Replacing side chains on a nanobody against a Pseudomonas ketosteroid isomerase family protein

The surface this nanobody covers is largely helical and lies near the target's N-terminus, with an adjoining strand and loop from later in the chain. The target is a ketosteroid isomerase family protein from an unclassified Pseudomonas.

Target sequence: MMINLQSLILPFIRSFYGEVICSPKRLAGLYCEGSVYYAAGNALKGTPEIVQGLEWRSQMTHQIHSSNILPYGDALLVVVIGELIGADTGARQCFYETFVIVQQSEGRVNVSCQSFLVGGDKLL

Starting nanobody: EVKLVESGGGLVQPGGSLRLSCAASGSISSYFAIGWYRQTPGKQRDLVADIYSDGIIDYGDSVKGRFTISRDNTKNTVYLQMNSLKPEDTAVYYCYGLEADFRIYWGQGTQVTVSS

A model of the two together, with the target as the first chain:
């Protein structure tokens, strides 16, 4: 039975942000060899690099403010806007994160592309 | 491999109560999210309630205050206590799980009918 990806995207988003704070290694199943994660001017490719590149985010609280979900071909484009909050300092920075999400056979959900922007450069 | 099996559906009068169970074949403590959606004919599945791995619970607006979701990790079972049932709650109730490999699993559904 085909899953309705759009109706389940909110649990996906919440699960991503819950796990990135607690256990970034548990996010490995989200990625594949062709996945790309763009952060801090770097492109990380493939599951091991991406998961390692997510590890620093476990030091931050992520507060979600809004999201948009845009169907695009066989994929969903998900845009999330929120704040990073430093656990030690309480310092706040806006973040802007985009996921290109594809549905694989048998209900598997993958991120093919992901972009994470922090701070004032979100306006560029 | 992973199977979710619902039980506890049936016919009940308005104002009555039912308790649904969802038994998982694997450990539910590894799920990113697990919970319940419901579907009436011709409509999309709507969220009823779910529990996330961080312990946060979310409810659909129409069931807040009347339904309670809970889980028992030792029995690998998720429960939905449904009180003050209304005819509008008539639907097929599906258990779902988003497991650690980011696969979405659905149960086969259990019918709940609220009618005089």
């Amino acid at each position: 039975m085909m899953i309705n990806l759009q109706s389940l995207i909110l649990p996906f988003i919440r699960s991503f942000y819950g796990e990135v704070i607690c256990s970034p290694k548990r996010l490995a199943g989200l990625y594949c060899e062709g996945s790309v994660y763009y952060a801090a001017g770097n492109a990380l490719k493939g599951t091991p690099e991406i998961v390692q590149g997510l590890e620093w985010r476990s030091q931050m609280t992520h507060q979600i403010h809004s999201s948009n979900i845009l169907p695009y071909g066989d994929a969903l484009l998900v845009v999330v806007i929120g704040e990073l909050i430093g656990a030690d300092t309480g310092a706040r920075q806006c973040f802007y994160e985009t996921f290109v999400i594809v549905q694989q056979s048998e209900g598997r959900v993958n991120v093919s592309c992901q972009s994470f922007l922090v701070g004032g450069d979100k306006l560029l | 491999e992973v199977k979710l099996v619902e039980s506890g559906g049936g016919l009940v009068q308005p104002g009555g109560s039912l308790r649904l169970s969802c038994a998982a074949s694997g450990s539910i403590s590894s799920y990113f999210a697990i919970g319940w959606y419901r579907q009436t004919p011709g409509k999309q599945r709507d969220l009823v309630a779910d529990i996330y791995s961080d312990g946060i619970i979310d409810y659909g607006d129409s069931v807040k205050g009347r339904f309670t979701i809970s889980r028992d990790n030792t029995k690998n079972t998720v429960y939905l206590q449904m009180n003050s049932l209304k005819p509008e709650d008539t639907a097929v109730y599906y258990c779902y799980g988003l497991e650690a490999d980011f696969r979405i699993y659905w149960g086969q559904g259990t019918q709940v009918t609220v009618s005089s």

The structures and outcomes here all come from computation, and none has been checked in the laboratory. Each mutant carries one replacement in the nanobody and is compared with the working design, the best so far. Numbering is sequential along each chain and follows no antibody scheme.

1. D54 lies in CDR2 of the starting nanobody, which the model cannot place reliably on the target. D54Q: keep or toss, binding-wise? Keep; predicted binding improves, and this mutant becomes the working design. Q54 rests against target G18. Removing a negative charge near target E19 may be what helps.

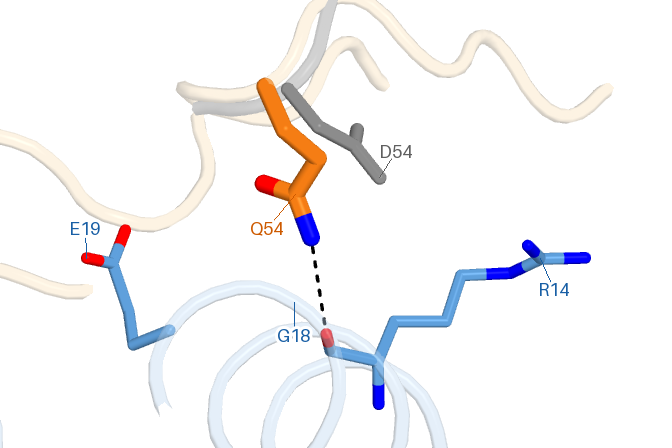
D54Q with target R14, G18 and E19; in close-ups the old side chain is gray, the new one orange and target residues blue. Each close-up shows one of several predicted models, with close polar atoms joined by dashes; the text goes by what most predictions agree on, which may be fewer bonds.

2. F102 in CDR3 sits against target F12, L27, G29 and L30. Would F102W be considered an affinity-maturing change? Yes, predicted affinity rises greatly, and the replacement is kept. W102 retains those contacts, reaches target S15 and hydrogen-bonds to the backbone of target R26. The larger indole probably fills this hydrophobic site better, while supplying a donor that phenylalanine lacks.

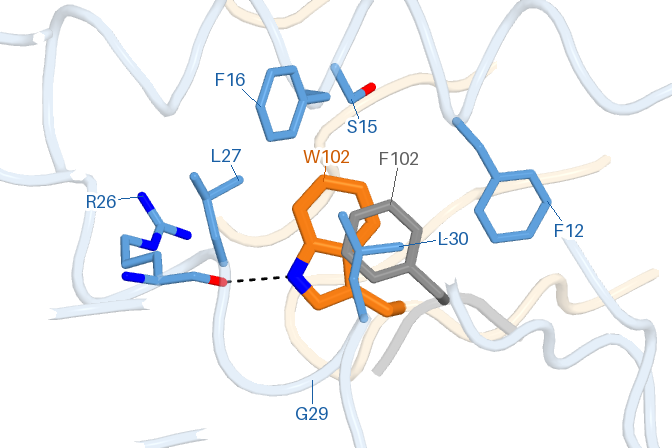
F102W among target F12, S15, R26, L27, G29 and L30.

3. F32 in CDR1 spans target S15, E19 and R26. What's the binding verdict on F32L? Unfavorable: much weaker predicted binding. L32 reaches only E19, and nanobody L98 loses its packing on target P11 and F12. Leucine seems unable to cover the same surface as a flat ring.

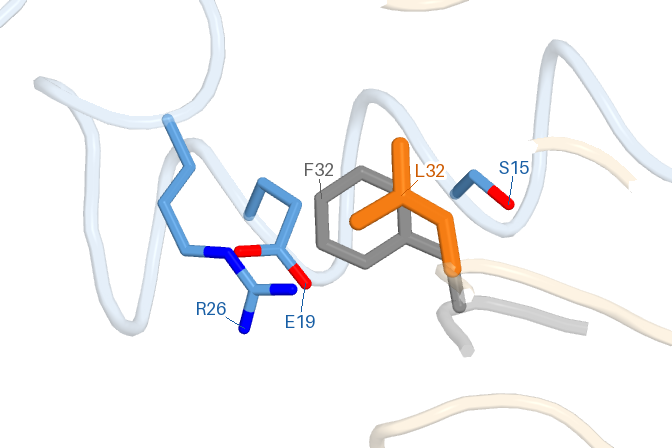
F32L with target S15, E19 and R26.

4. Y52 in CDR2 lies against target P11 and R14. What would you expect from Y52H? Expect weaker binding, likely. H52 keeps both contacts and adds a hydrogen bond to R14, though nanobody Q54 loses one to that residue's backbone. A smaller, more polar ring may cover this patch less well.

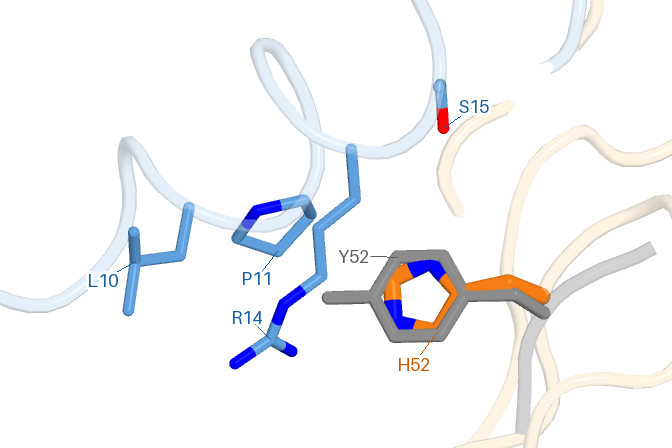
Y52H with target L10, P11, R14 and S15.

5. A33 in CDR1 just grazes target P11 and S15. A33R: keep or toss? Toss; predicted binding worsens sharply. R33 hydrogen-bonds to S15 but brings positive charge close to target R14, and nanobody Y37 and Y52 lose packing. Repulsion and crowding are both plausible causes.

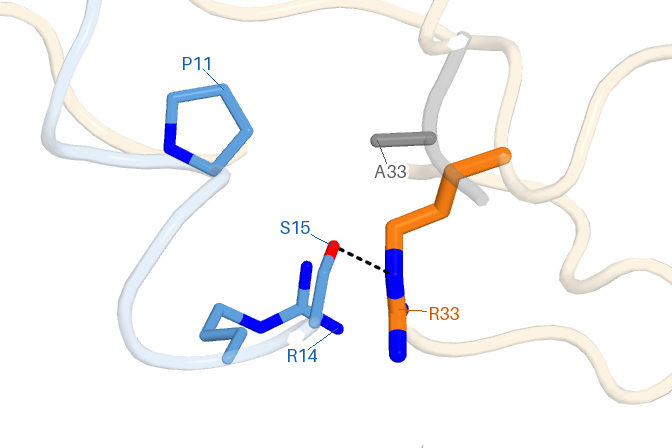
A33R with target P11, R14 and S15.

6. I104 in CDR3 touches target F12 and G107, and shares a backbone hydrogen bond with G107. Would I104R mature affinity? No, predicted affinity erodes badly. R104 keeps the backbone bond, packs against target L8 and V109 and hydrogen-bonds to target Q103, but leaves F12. A charged group is probably costly in such nonpolar surroundings.

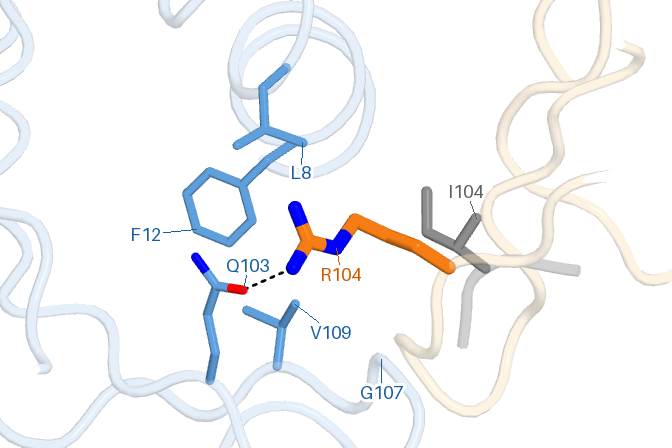
I104R with target L8, F12, Q103, G107 and V109.

7. The working design still has I104 against target F12 and G107. What's the verdict on I104F? Favorable: stronger predicted binding, so it is carried forward. F104 holds the backbone bond and contacts target L5, L8, P11 and V109, while nanobody W102 gains a backbone bond to V109. The ring appears to bridge the helix and the strand.

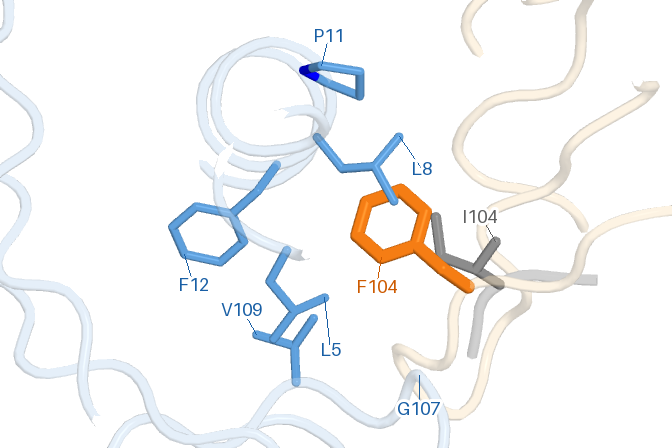
I104F among target L5, L8, P11, F12, G107 and V109.

8. With Y52 still on target P11 and R14, what would you expect from Y52I? Expect roughly unchanged binding, so tyrosine stays. I52 touches only R14, while nanobody D50 gains a salt bridge to that arginine. Hydrophobic bulk may be enough here, even without a ring.

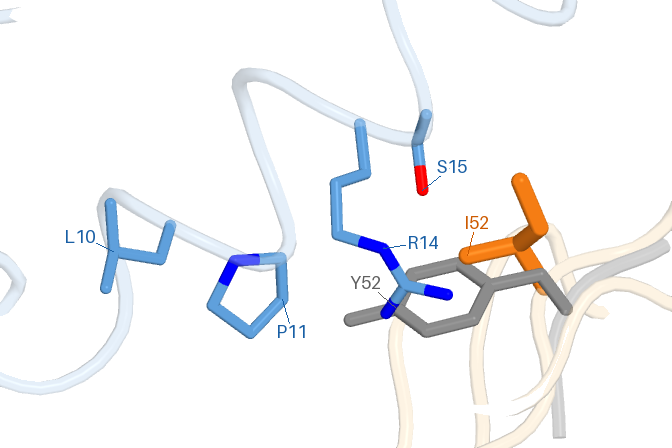
Y52I with target L10, P11, R14 and S15.

9. F104 contacts target L5, L8, P11 and V109, and its backbone bonds to target G107. F104V: keep or toss? Toss; modelled binding falls steeply. V104 touches only L8, and the backbone bond disappears. Valine is nonpolar but apparently too short to span the site.

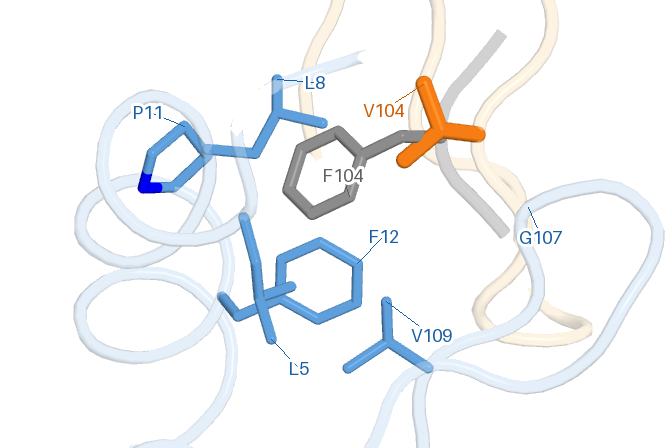
F104V among target L5, L8, P11, F12, G107 and V109.

10. S53 in CDR2 hydrogen-bonds to target E19. Is S53P an affinity-maturing change? No, it erodes predicted affinity. P53 hardly reaches E19, and neighboring nanobody Q54 comes off target G18. Proline has no donor to offer the carboxylate and may also constrain the loop.

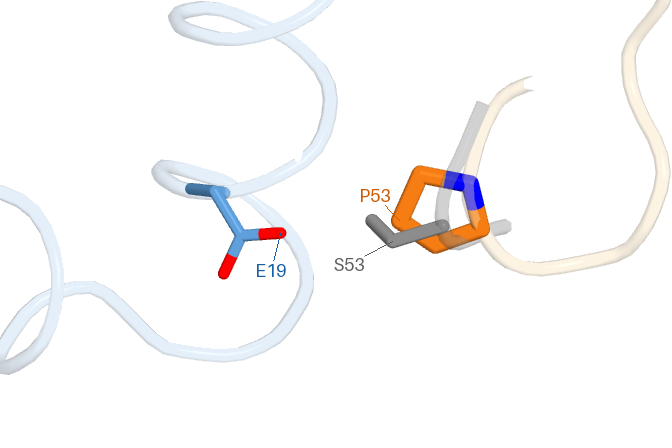
S53P beside target E19.

11. Q54 rests on target G18. What's the binding verdict on Q54L? Indifferent: no real change is predicted, and glutamine stays. L54 touches target G18 and C22, while nanobody S30 loses a hydrogen bond to target R26. The extra nonpolar contact seems to bring no net benefit.

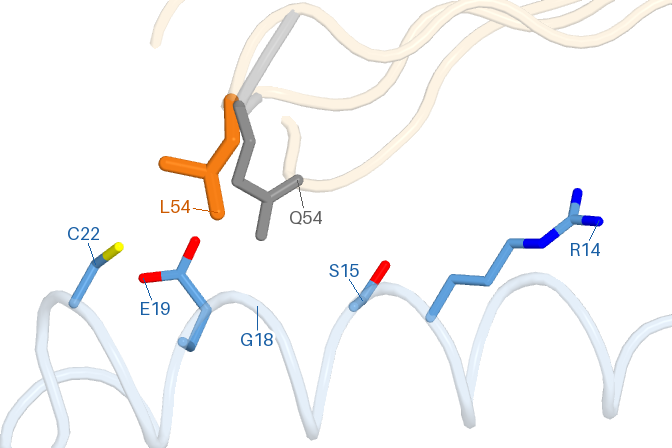
Q54L with target R14, S15, G18, E19 and C22.

12. Starting again from Q54 on target G18, what would you expect from Q54S? Expect about the same binding, which leaves the working design as it is. S54 makes no lasting contact with the target. With glutamine, leucine and serine faring alike, the earlier gain probably came from removing aspartate.

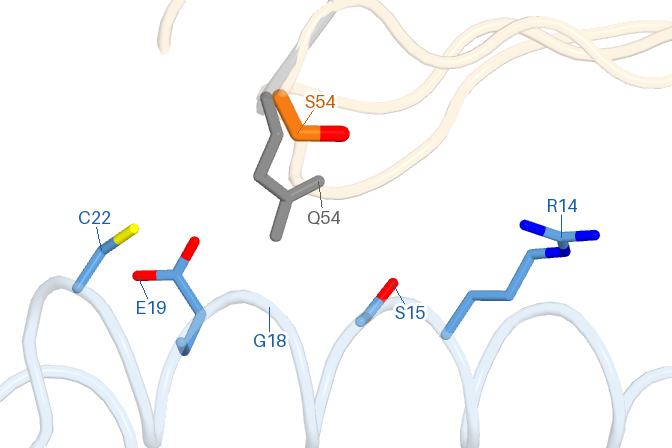
Q54S with target R14, S15, G18, E19 and C22.

13. R103 in CDR3 hydrogen-bonds to target S105 and the backbone of target E106, and lies against target G107 and the like-charged R108. R103W: keep or toss? Toss; predicted binding is far weaker. W103 preserves the packing but neither hydrogen bond. Those bonds seem to be worth more than relief from the repulsion.

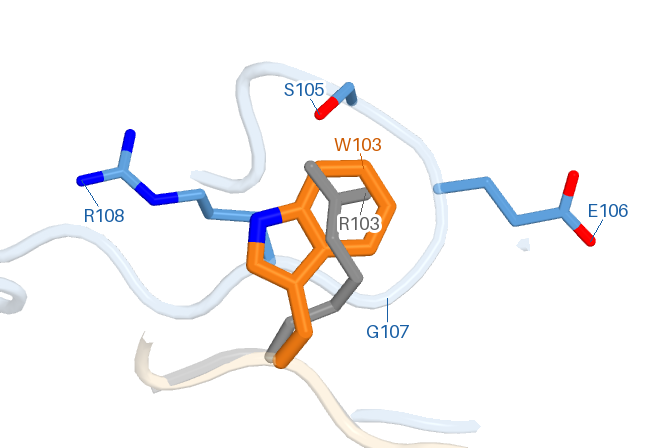
R103W with target S105, E106, G107 and R108.

14. D101 in CDR3 hydrogen-bonds through its backbone to target R108. Would D101L count as affinity-maturing? Yes, predicted affinity rises, and leucine joins the working design. L101 makes the same backbone bond; elsewhere, nanobody Y96 gains contact with target L8 and nanobody Q54 leaves target G18. These contacts do not clearly explain the gain.

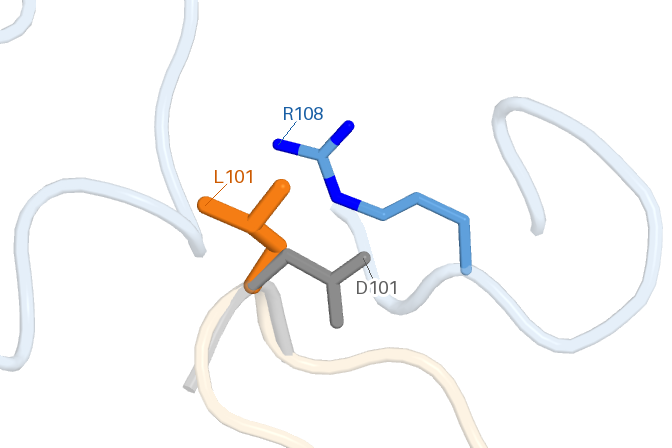
D101L beside target R108.

15. S53 still holds its hydrogen bond to target E19. What's the verdict on S53F? Unfavorable: far weaker predicted binding. The model no longer settles on a reliable placement for this mutant, so its contacts are unknown. Like proline, phenylalanine lacks the hydroxyl, and its bulk may not fit.

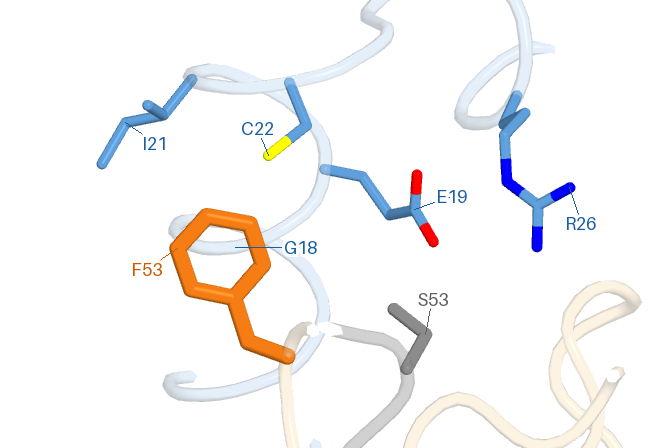
S53F with target G18, E19, I21, C22 and R26.

16. L98 in CDR3 only brushes target P11 and S15. What would you expect from L98Y? Expect much weaker binding. Y98 packs against target L8, P11 and F12 and hydrogen-bonds to the L8 backbone. However, nanobody F104 loses target F12, and nanobody R103 loses its bonds to target S105 and E106. The added ring probably displaces more valuable contacts.

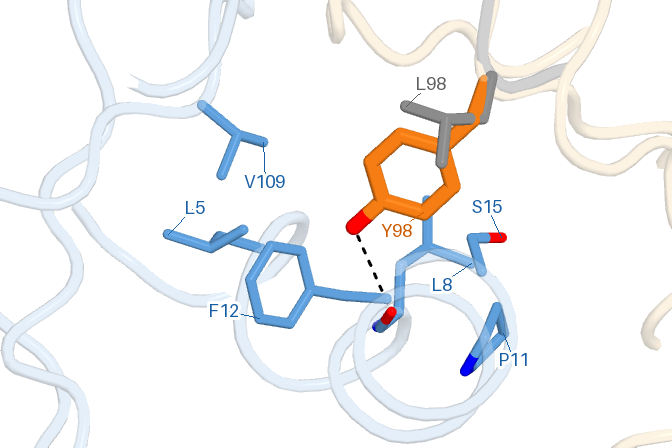
L98Y with target L5, L8, P11, F12, S15 and V109.

17. D50 in CDR2 makes only glancing contact with target P11. D50Y: keep or toss? Toss; predicted binding drops heavily. Y50 presses on P11, but nanobody S30, R103 and F104 lose contacts with target R26, S105 and L5, respectively. Such scattered losses suggest that the ring shifts the whole nanobody.

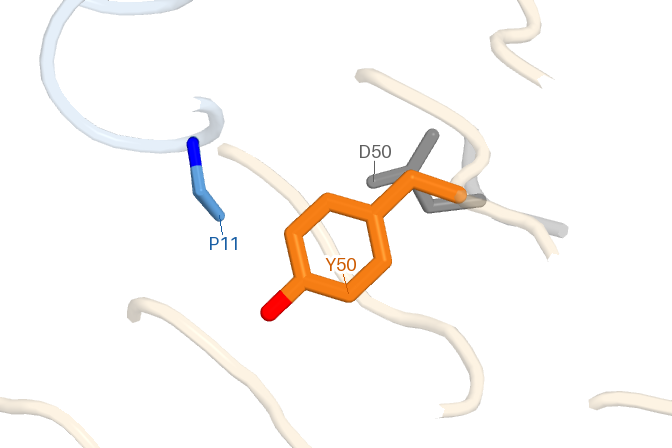
D50Y beside target P11.

18. Y52 continues to cover target P11 and R14. Would Y52S mature affinity? No, predicted affinity falls a long way. S52 touches only R14, and nanobody F104 loses target L5. The salt bridge from nanobody D50 to R14 forms, as it did with isoleucine, so the difference probably lies in serine's lack of hydrophobic bulk.

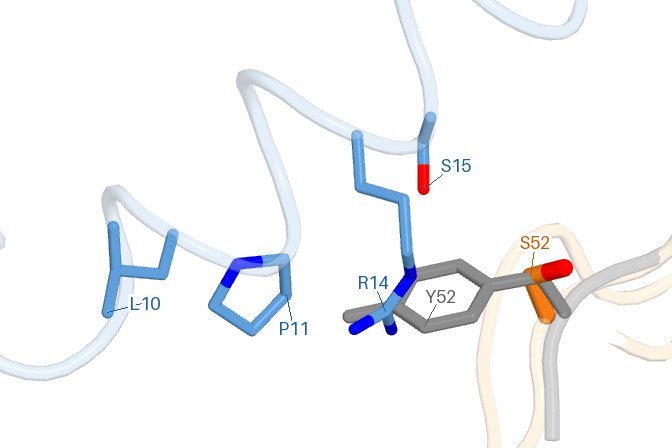
Y52S with target L10, P11, R14 and S15.

The best design carries D54Q/D101L/F102W/I104F. It has a confidently modelled interface and is predicted to bind far better than the starting nanobody.

Final nanobody: EVKLVESGGGLVQPGGSLRLSCAASGSISSYFAIGWYRQTPGKQRDLVADIYSQGIIDYGDSVKGRFTISRDNTKNTVYLQMNSLKPEDTAVYYCYGLEALWRFYWGQGTQVTVSS

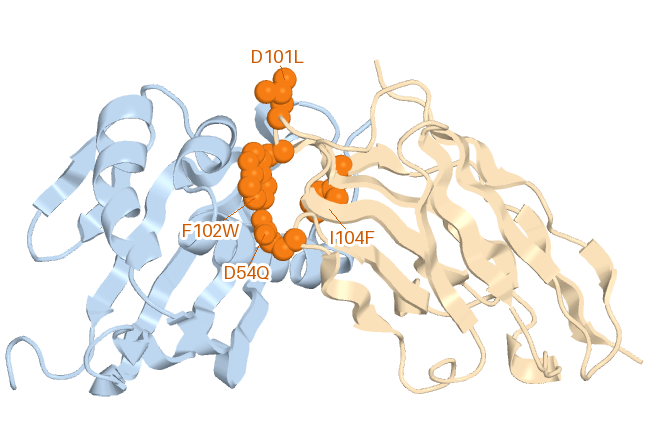
The final complex, with the target pale blue, the nanobody pale orange and side chains that differ from the start as orange spheres.

What does this target want from a binder? The predictions favor large aromatics in CDR3: W102 against target F12, L27 and L30, and F104 across target L5, L8, P11, F12 and V109. Between them, nanobody R103 supplies hydrogen bonds to target S105 and E106. At nanobody position 101, leucine is preferred to aspartate, for unclear reasons.

Elsewhere on the nanobody, the predictions favor phenylalanine at 32 over target E19 and R26, tyrosine or isoleucine at 52 against target R14, and serine at 53 to bond with target E19. Position 54 accepts each uncharged residue tried.

They disfavor arginine at nanobody position 33, a charged or short side chain at 104, smaller polar residues at 52, and aromatic rings at 50, 53, 98 or 103. In these models, a new contact is often a poor trade when it disturbs the existing ones.